# Minibinder design review: 2'-5' RNA ligase

The target is a 2'-5' RNA ligase from Actinomycetota: MAGARAGTFTGVDAYERVWQRFVREGRLEFGGYMDPNWRDGHERSASFIVPVDAARLRGRLEPLREALRPFPFVSLHPDRFLHITLVMAGFPAERPGREGEIPPGRLAELEEGAREALSRFEAFEARLENLNAFPGAAFVEVHDEGQTERLRSVLCRGCGLKKPPGPPHLTLAYFQAPDGVPAPPALISAIERYRRWPVGTLLVDRVELSLLDLKRRYPPPEPLASIPLRRGSGAAPG

The starting binder has 76 residues: GFERVYAELFALFKSIFLEVVTDERAFDEYMELKDYALTILMANKHNPDFDFDAHLREIQRRGAEFLKKVRERRAQ

Predicted structure:
């Protein structure tokens, strides 16, 4: 579906507010898990994600990556790292003692809770389009009539997790800049050129509970569990 | 202690960042220095025997040397 034909993409107000805030405030933050202050000595994190197969999207993603590549502080995610985060579950630890740490038994509870909560959730398609930015990251918008947000809500409720703020997104890059530095006008212009850019469709037919090795640079996600969504007649066009 | 040195390192790296933001090679070198400085600082956050002021002084010296080298390369 061409971006022009989809001039009324889902979440227009929310994503447009994110964009206008980025431009108005014009400041960067250090994005992502490689911040030693955020990582705080943790070695792994667990999250529920929607996996993204970059192969079908690569042709439309490359112009976005090329627009961002001239900026040294923009740390582009490789194809293997592309995903949409639904919610972070915590930091796995054999013997939890610090805030946010979760034991192996909790991971099993999360998997079972997710399977129960999502057992009747129908698979759906999402339109990935338009380059946008938070202060810490450049991302592609997810337009699906609110389905990913509903998925996130159902999952979080079923697992006893707090729903993260902000809209769903496919992160393309972290900004590796000190908090509060001005965003270069050239960066803002580069992103603005692609504010109306179709990337492709994604069939959301499963949720993964995955580990991230915080000591590695953009590793492939390590799936602990894959939770299928229901194949309904209206959700899986061929 | 830790809080004061963290703030001073943040200010140092912010000033260096502004000088290297468009220079890919210099930016990679800056990131290596920043990662080194912060990794050591965070590893010693709760270490009462760690000399925070000495660490700050070392990183300040290395930052100044780094910027001097970057500026010399640009003059060539």
């Amino acid at each position: 579906m061409a971006g022009a034909r989809a001039g009324t993409f889902t979440g227009v107000d929310a994503y447009e507010r994110v964009w206008q805030r980025f431009v108005r405030e014009g400041r960067l933050e250090f994005g992502g898990y490689m911040d030693p202050n955020w990582r705080d000595g943790h070695e792994r994190s667990a999250s529920f994600i929607v996996p993204v197969d970059a192969a079908r999207l690569r042709g439309r993603l490359e112009p976005l990556r090329e627009a961002l590549r001239p900026f040294p502080f923009v740390s582009l995610h490789p194809d293997r790292f592309l995903h949409i985060t639904l919610v972070m579950a915590g930091f796995p630890a054999e013997r939890p003692g610090r805030e946010g740490e979760i034991p192996p038994g909790r991971l099993a509870e999360l998997e079972e809770g997710a399977r129960e909560a999502l057992s009747r959730f129908e698979a759906f398609e999402a339109r990935l389009e338009n380059l946008n930015a938070f202060p810490g990251a450049a991302f592609v918008e997810v337009h699906d009539e609110g389905q990913t947000e509903r998925l996130r809500s159902v999952l979080c409720r079923g697992c006893g997790l707090k729903k993260p703020p902000g809209p769903p997104h496919l992160t393309l890059a972290y900004f590796q800049a000190p908090d509060g530095v001005p965003a270069p006008p050239a960066l803002i212009s580069a992103i603005e050129r692609y504010r109306r850019w179709p990337v492709g469709t994604l069939l959301v037919d499963r949720v993964e509970l995955s580990l991230l090795d915080l000591k590695r640079r953009y590793p492939p996600p390590e799936p602990l569990a894959s939770i299928p969504l229901r194949r309904g007649s209206g959700a899986a066009p061929g | 202690g830790f809080e004061r040195v963290y703030a001073e390192l943040f200010a140092l790296f912010k000033s260096i960042f502004l000088e290297v933001v468009t220079d890919e090679r210099a930016f990679d070198e800056y990131m290596e220095l920043k990662d080194y400085a912060l990794t050591i600082l965070m590893a010693n956050k709760h270490n009462p025997d760690f000399d925070f002021d000495a660490h700050l002084r070392e990183i300040q010296r290395r930052g100044a040397e780094f910027l001097k080298k970057v500026r010399e390369r640009r003059a060539q």

The site consists mostly of target loops. Pro72, Phe73, Ala177, Pro178 and Val181 offer a largely nonpolar surface, while Phe30 and Pro36 lie among polar residues such as Asp35, Asn37 and Asp40. The binder faces them with its first two helices and the connecting loop.

All structures and binding outcomes here are computational estimates, with no measurement behind them. Each mutant is made from, and compared with, the incumbent, meaning the best design so far.

## Helix 2 against the target's Gln176

The first mutant changes aspartate 23 to phenylalanine and phenylalanine 27 to serine. The loop aspartate only grazes target Pro72, whereas the helix 2 ring rests on target Pro72, Phe73 and Gln176. The calculation strongly disfavors the pair and yields no reliable bound arrangement. Losing the ring is a plausible cause, though neither change is tested alone.

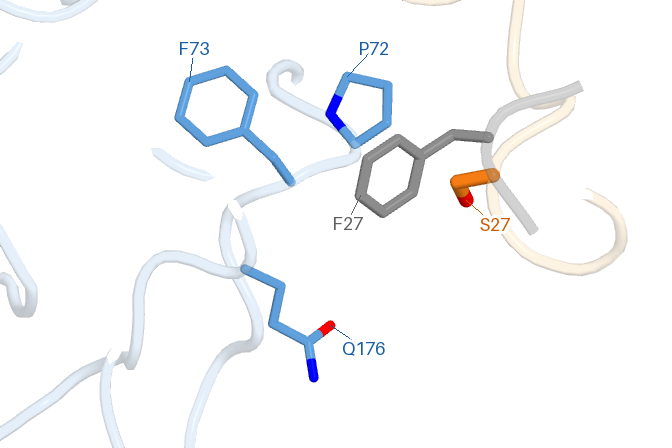
Phenylalanine 27 (gray) to serine (orange), overlaid on the incumbent's pose, with target Pro72, Phe73 and Gln176 in blue. Dashes in these pictures mark polar contacts in a single prediction; the description keeps to bonds found in a majority of the models.

Changing methionine 31 to isoleucine alters a helix 2 residue that lies against target Phe30 and Gln176. This is predicted to impair binding. The mutant's placement is uncertain, but a branched side chain may lack methionine's flexible reach.

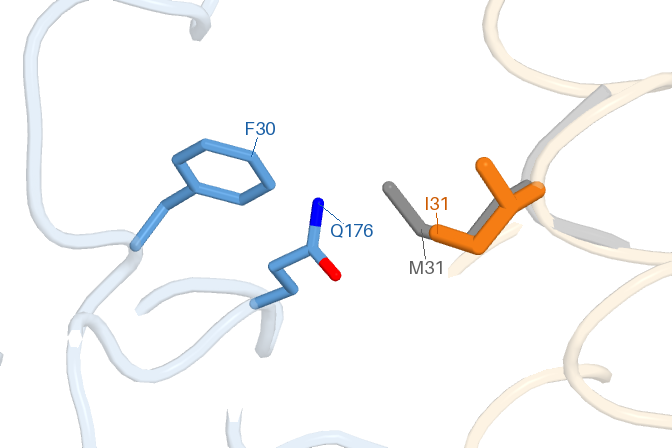
Methionine 31 to isoleucine, beside target Phe30 and Gln176.

## Helix 1 against the target's Pro178 loop

On helix 1, binder Phe17 meets target Phe73, Ala177, Pro178 and Val181. Changing phenylalanine 17 to valine is strongly disfavored by the calculation. No dependable complex emerges, and valine is probably too short to span this patch.

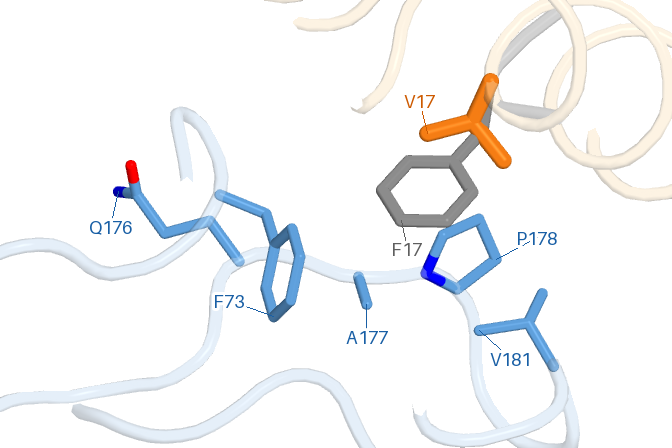
Phenylalanine 17 to valine, overlaid on the incumbent's pose, with target Phe73, Ala177, Pro178 and Val181.

Phenylalanine 17 to leucine replaces the same ring with a longer aliphatic group than valine. It is predicted to impair binding severely. The binder again cannot be placed with confidence, which suggests that hydrophobicity alone is insufficient here.

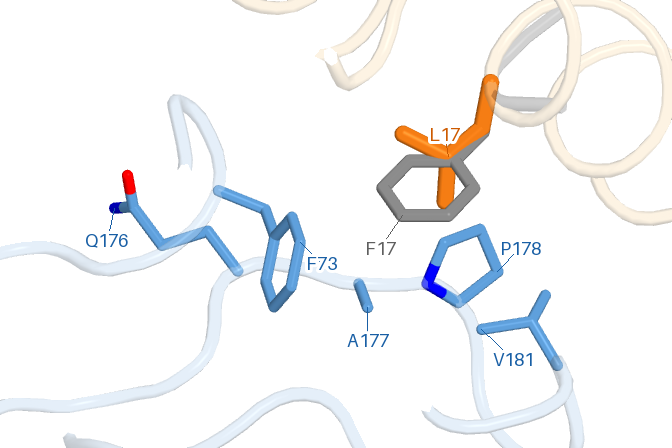
Phenylalanine 17 to leucine, overlaid on the incumbent's pose, with target Phe73, Pro178 and Val181.

Phenylalanine 17 to tyrosine adds a hydroxyl to the ring on that patch. The calculation strongly favors it, and this mutant becomes the incumbent. The tyrosine keeps target Ala177, Pro178 and Val181, although Phe73 drops out in this model. No new hydrogen bond appears, so the contacts leave the gain unexplained.

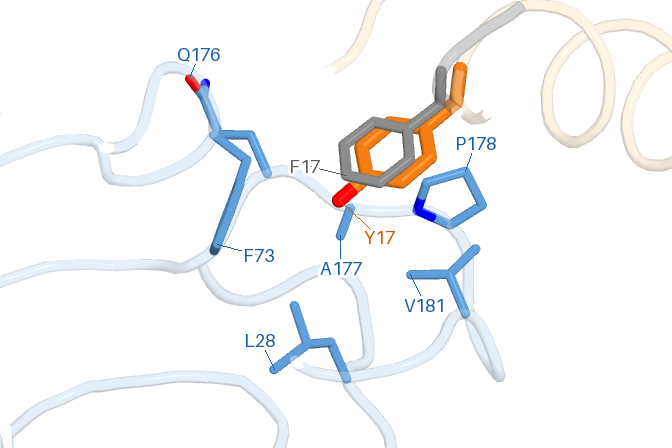
Phenylalanine 17 to tyrosine, among target Leu28, Phe73, Ala177, Pro178 and Val181.

The next mutant combines tyrosine 17 to valine with valine 21 to tyrosine. The outgoing ring covers target Ala177, Pro178 and Val181, and the loop valine touches target Phe73. Predicted binding is greatly impaired, and the pose is unresolved. A ring at position 21 apparently cannot replace the one at 17.

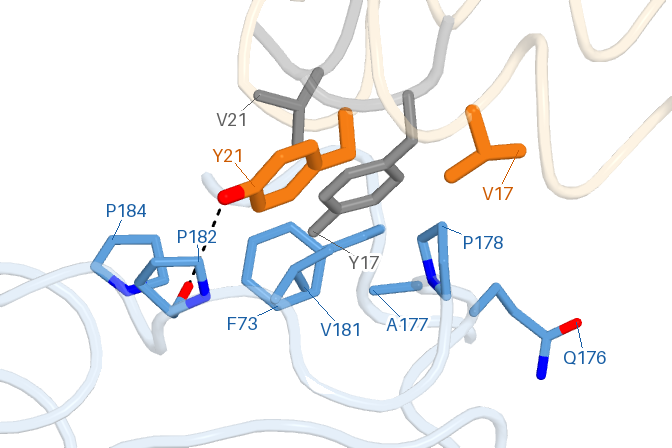
Tyrosine 17 to valine and valine 21 to tyrosine, with target Phe73, Pro178, Val181 and Pro184.

## Around the target's Pro72 and Phe73

Glutamate 24 to arginine reverses the charge of a helix 2 residue that just brushes target Pro72. The change is predicted to improve binding and is carried forward. Arginine lies against that proline and hydrogen bonds to the backbone of target Arg69. It probably suits the spot because it pairs a long nonpolar stem with a tip that, unlike glutamate's, donates hydrogen bonds.

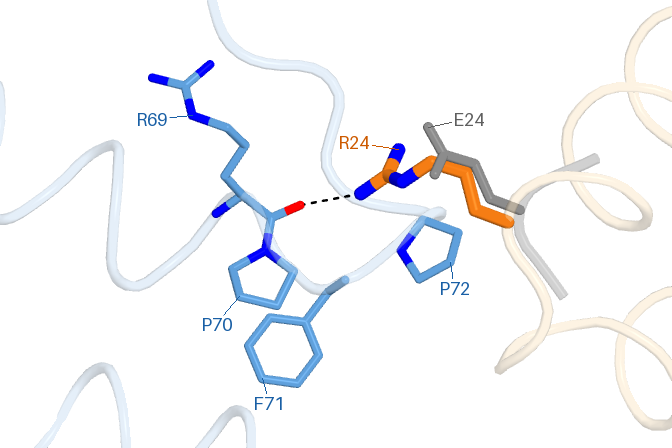
Glutamate 24 to arginine, beside target Arg69, Pro70, Phe71 and Pro72.

Phenylalanine 27 to isoleucine exchanges the ring now resting on target Pro72 and Phe73 for a branched chain. The calculation strongly disfavors it. Isoleucine retains only Pro72, while binder Phe10 loses target Pro178 and binder Val21 loses target Phe73. A new hydrogen bond from binder Arg24 to the target's Phe71 backbone does not compensate, nor does a salt bridge from binder Asp35 to target Arg39. These scattered shifts suggest that the ring helps seat the whole binder.

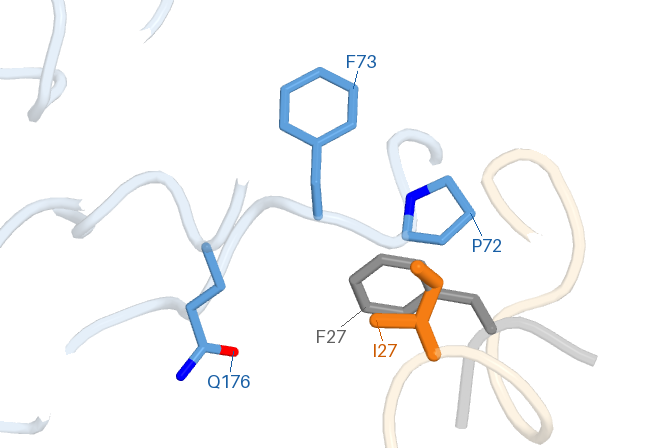
Phenylalanine 27 to isoleucine, with target Pro72, Phe73 and Gln176.

Arginine 24 to tyrosine replaces the side chain that engages target Pro72 and the Arg69 backbone. A large impairment of binding is predicted. Tyrosine still covers the proline, but the hydrogen bond disappears and binder Leu18 loses contact with target Val181. Either loss could contribute.

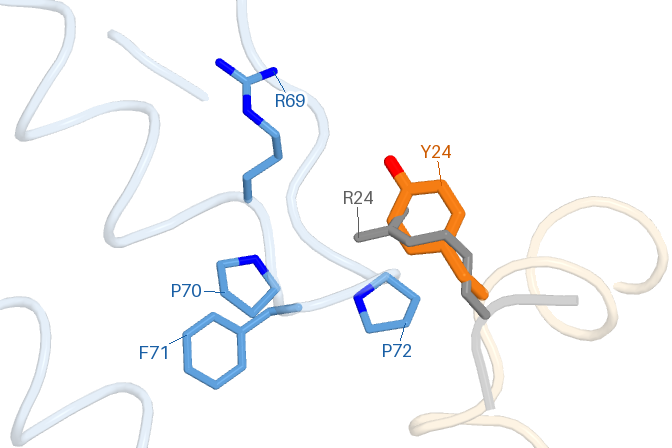
Arginine 24 to tyrosine, beside target Arg69 and Pro72.

Tyrosine 17 to phenylalanine takes the hydroxyl off the ring lying on target Ala177, Pro178 and Val181. The calculation disfavors the reversal. Phenylalanine keeps those contacts and adds target Phe73, so the preference for tyrosine holds in a second background, still without an evident structural reason.

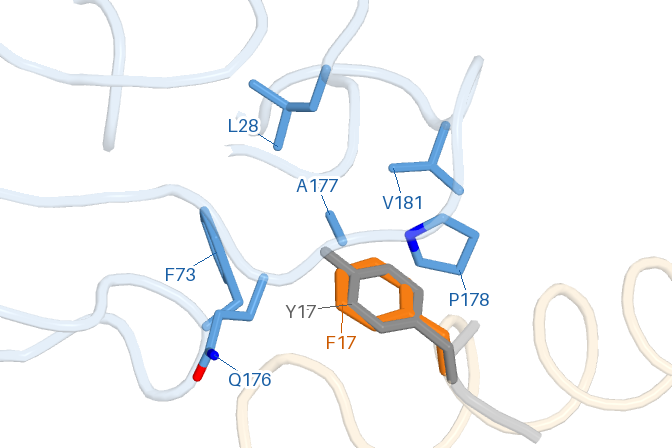
Tyrosine 17 to phenylalanine, among target Leu28, Phe73, Ala177, Pro178 and Val181.

## The flanks at the target's Pro184, Asp35 and Asn37

Valine 21 to phenylalanine, in the loop, comes together with lysine 34 to arginine, on helix 2. The valine contacts target Phe73, and the lysine scarcely reaches target Phe30. Together they are predicted to improve binding, and both enter the incumbent. The new ring spans target Phe73 and Pro184, while the arginine lies on target Phe30 and forms a salt bridge with target Asp35. Broader packing and charge pairing may both help, but their shares cannot be separated.

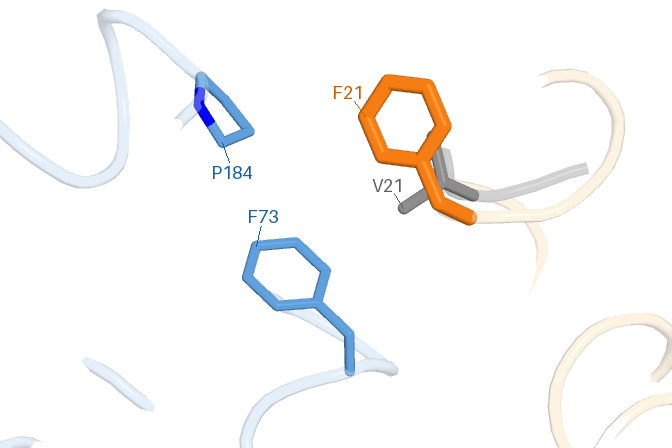
Valine 21 to phenylalanine, with target Phe73 and Pro184.

Tyrosine 6 to threonine shortens a helix 1 residue that both leans on and hydrogen bonds to target Asn37. Predicted binding is essentially unchanged, and the incumbent stays. Threonine makes no lasting contact, binder Phe10 shifts from target Pro178 and Asp179 to Asn37, and binder Met42 leaves target Pro36. The shifted ring may partly fill in for the tyrosine.

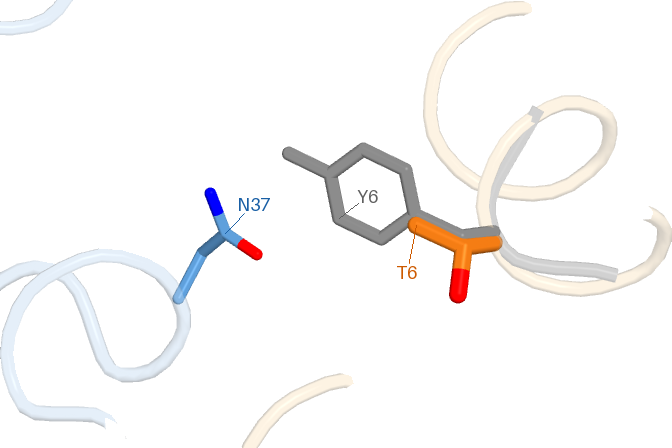
Tyrosine 6 to threonine, beside target Asn37.

## Binder rings near the target's Phe73 and Pro178

Another mutant pairs phenylalanine 13 to tryptophan with phenylalanine 27 to serine. The former ring, on helix 1, skims target Pro178, and the latter sits on target Pro72, Phe73 and Gln176. The calculation strongly disfavors the combination and finds no trustworthy pose. Serine is the likelier cause, since every mutant lacking binder Phe27 fares badly, but the tryptophan's own effect is unknown.

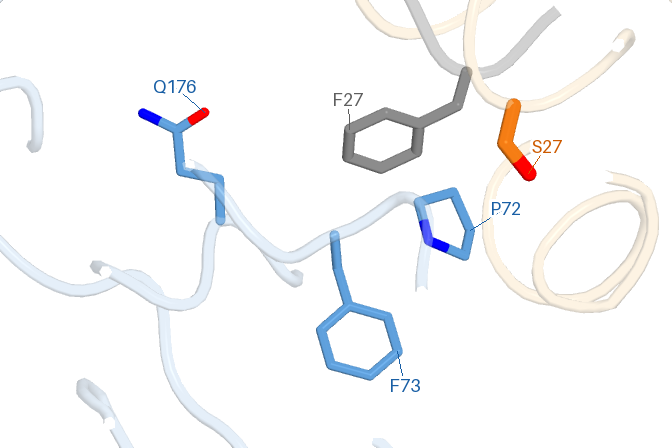
Phenylalanine 27 to serine, with target Pro72, Phe73 and Gln176.

Phenylalanine 21 to tyrosine adds a hydroxyl to the loop ring on target Phe73 and Pro184. The calculation is about neutral, so phenylalanine remains. Both contacts persist, suggesting that the ring does the work and the hydroxyl is merely tolerated.

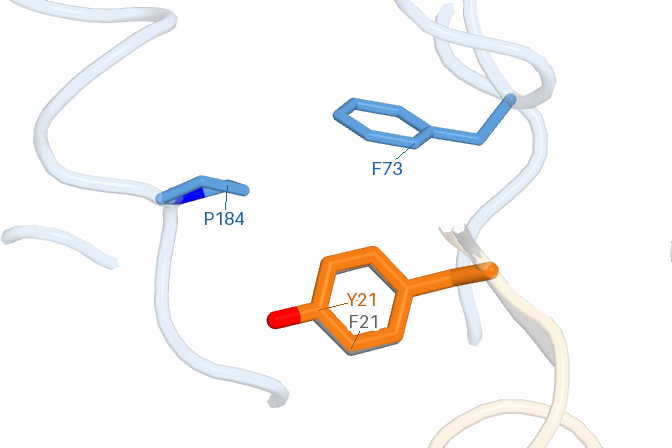
Phenylalanine 21 to tyrosine, with target Phe73 and Pro184.

## Polar positions along and beyond helix 2

Arginine 24 to tyrosine is next combined with threonine 39 to phenylalanine. The arginine engages target Pro72 and the Arg69 backbone, while the threonine lightly touches target Pro36 and Arg39. This mutant is predicted to impair binding. The phenylalanine finds no steady partner, but here the tyrosine keeps the backbone hydrogen bond and rests on target Pro70 and Pro72. That bond alone may therefore not explain arginine's advantage, although the second change clouds the comparison.

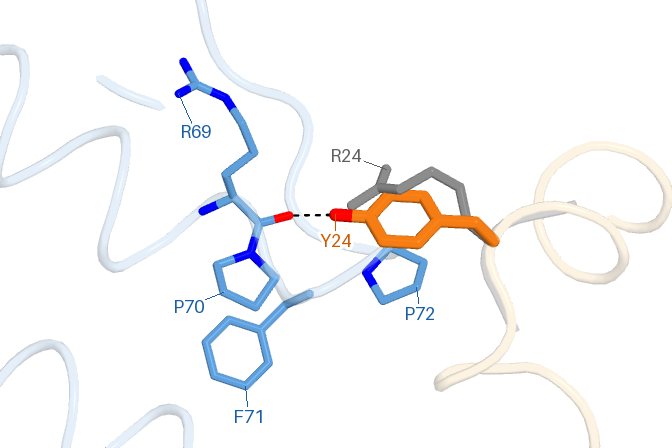
Arginine 24 to tyrosine, with target Arg69, Pro70 and Pro72.

Aspartate 35 to asparagine accompanies lysine 45 to arginine. The binder's aspartate makes glancing contact with target Met34, Pro36 and Arg39, as does the loop lysine with target Asp40. Predicted binding stays about level, and neither change is kept. The asparagine remains marginal, while the arginine forms a salt bridge with target Asp40. That bridge may be worth little, or the other change may offset it.

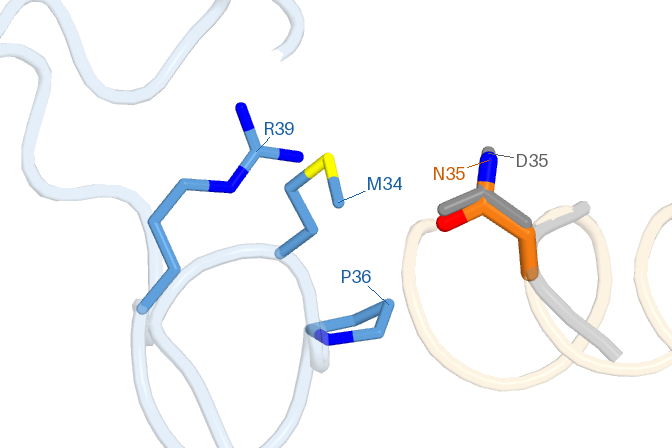
Aspartate 35 to asparagine, near target Met34, Pro36 and Arg39.

## The whole interface

The best design overall carries phenylalanine 17 to tyrosine, valine 21 to phenylalanine, glutamate 24 to arginine and lysine 34 to arginine. The calculation strongly favors it over the start and models its interface with confidence.

Its sequence is: GFERVYAELFALFKSIYLEVFTDRRAFDEYMELRDYALTILMANKHNPDFDFDAHLREIQRRGAEFLKKVRERRAQ

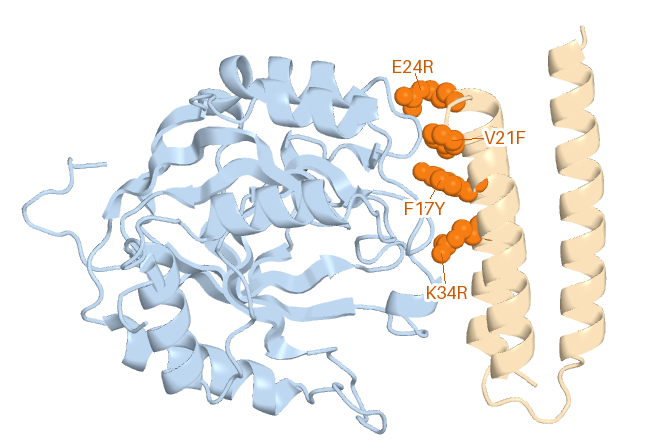
The final complex, with the target pale blue, the binder pale orange and side chains that differ from the start as orange spheres.

The predictions favor a binder that lays aromatic rings on the target's proline-rich loops. Position 17 does best with tyrosine against target Ala177, Pro178 and Val181, and position 27 with phenylalanine against target Pro72 and Phe73. Arginine is preferred at 24, reaching the target's Arg69 backbone, and methionine is preferred to isoleucine at 31. Phenylalanine at 21 and arginine at 34 are favored as a pair, with tyrosine serving about equally at 21.

Binder position 6 tolerates threonine, and the paired changes at 35 and 45 make little predicted difference. The calculations argue against aliphatic replacements at 17, giving up the ring at 27, and glutamate or tyrosine at 24. They also favor protecting the central aromatic packing ahead of adding salt bridges, which do not reliably improve predicted binding.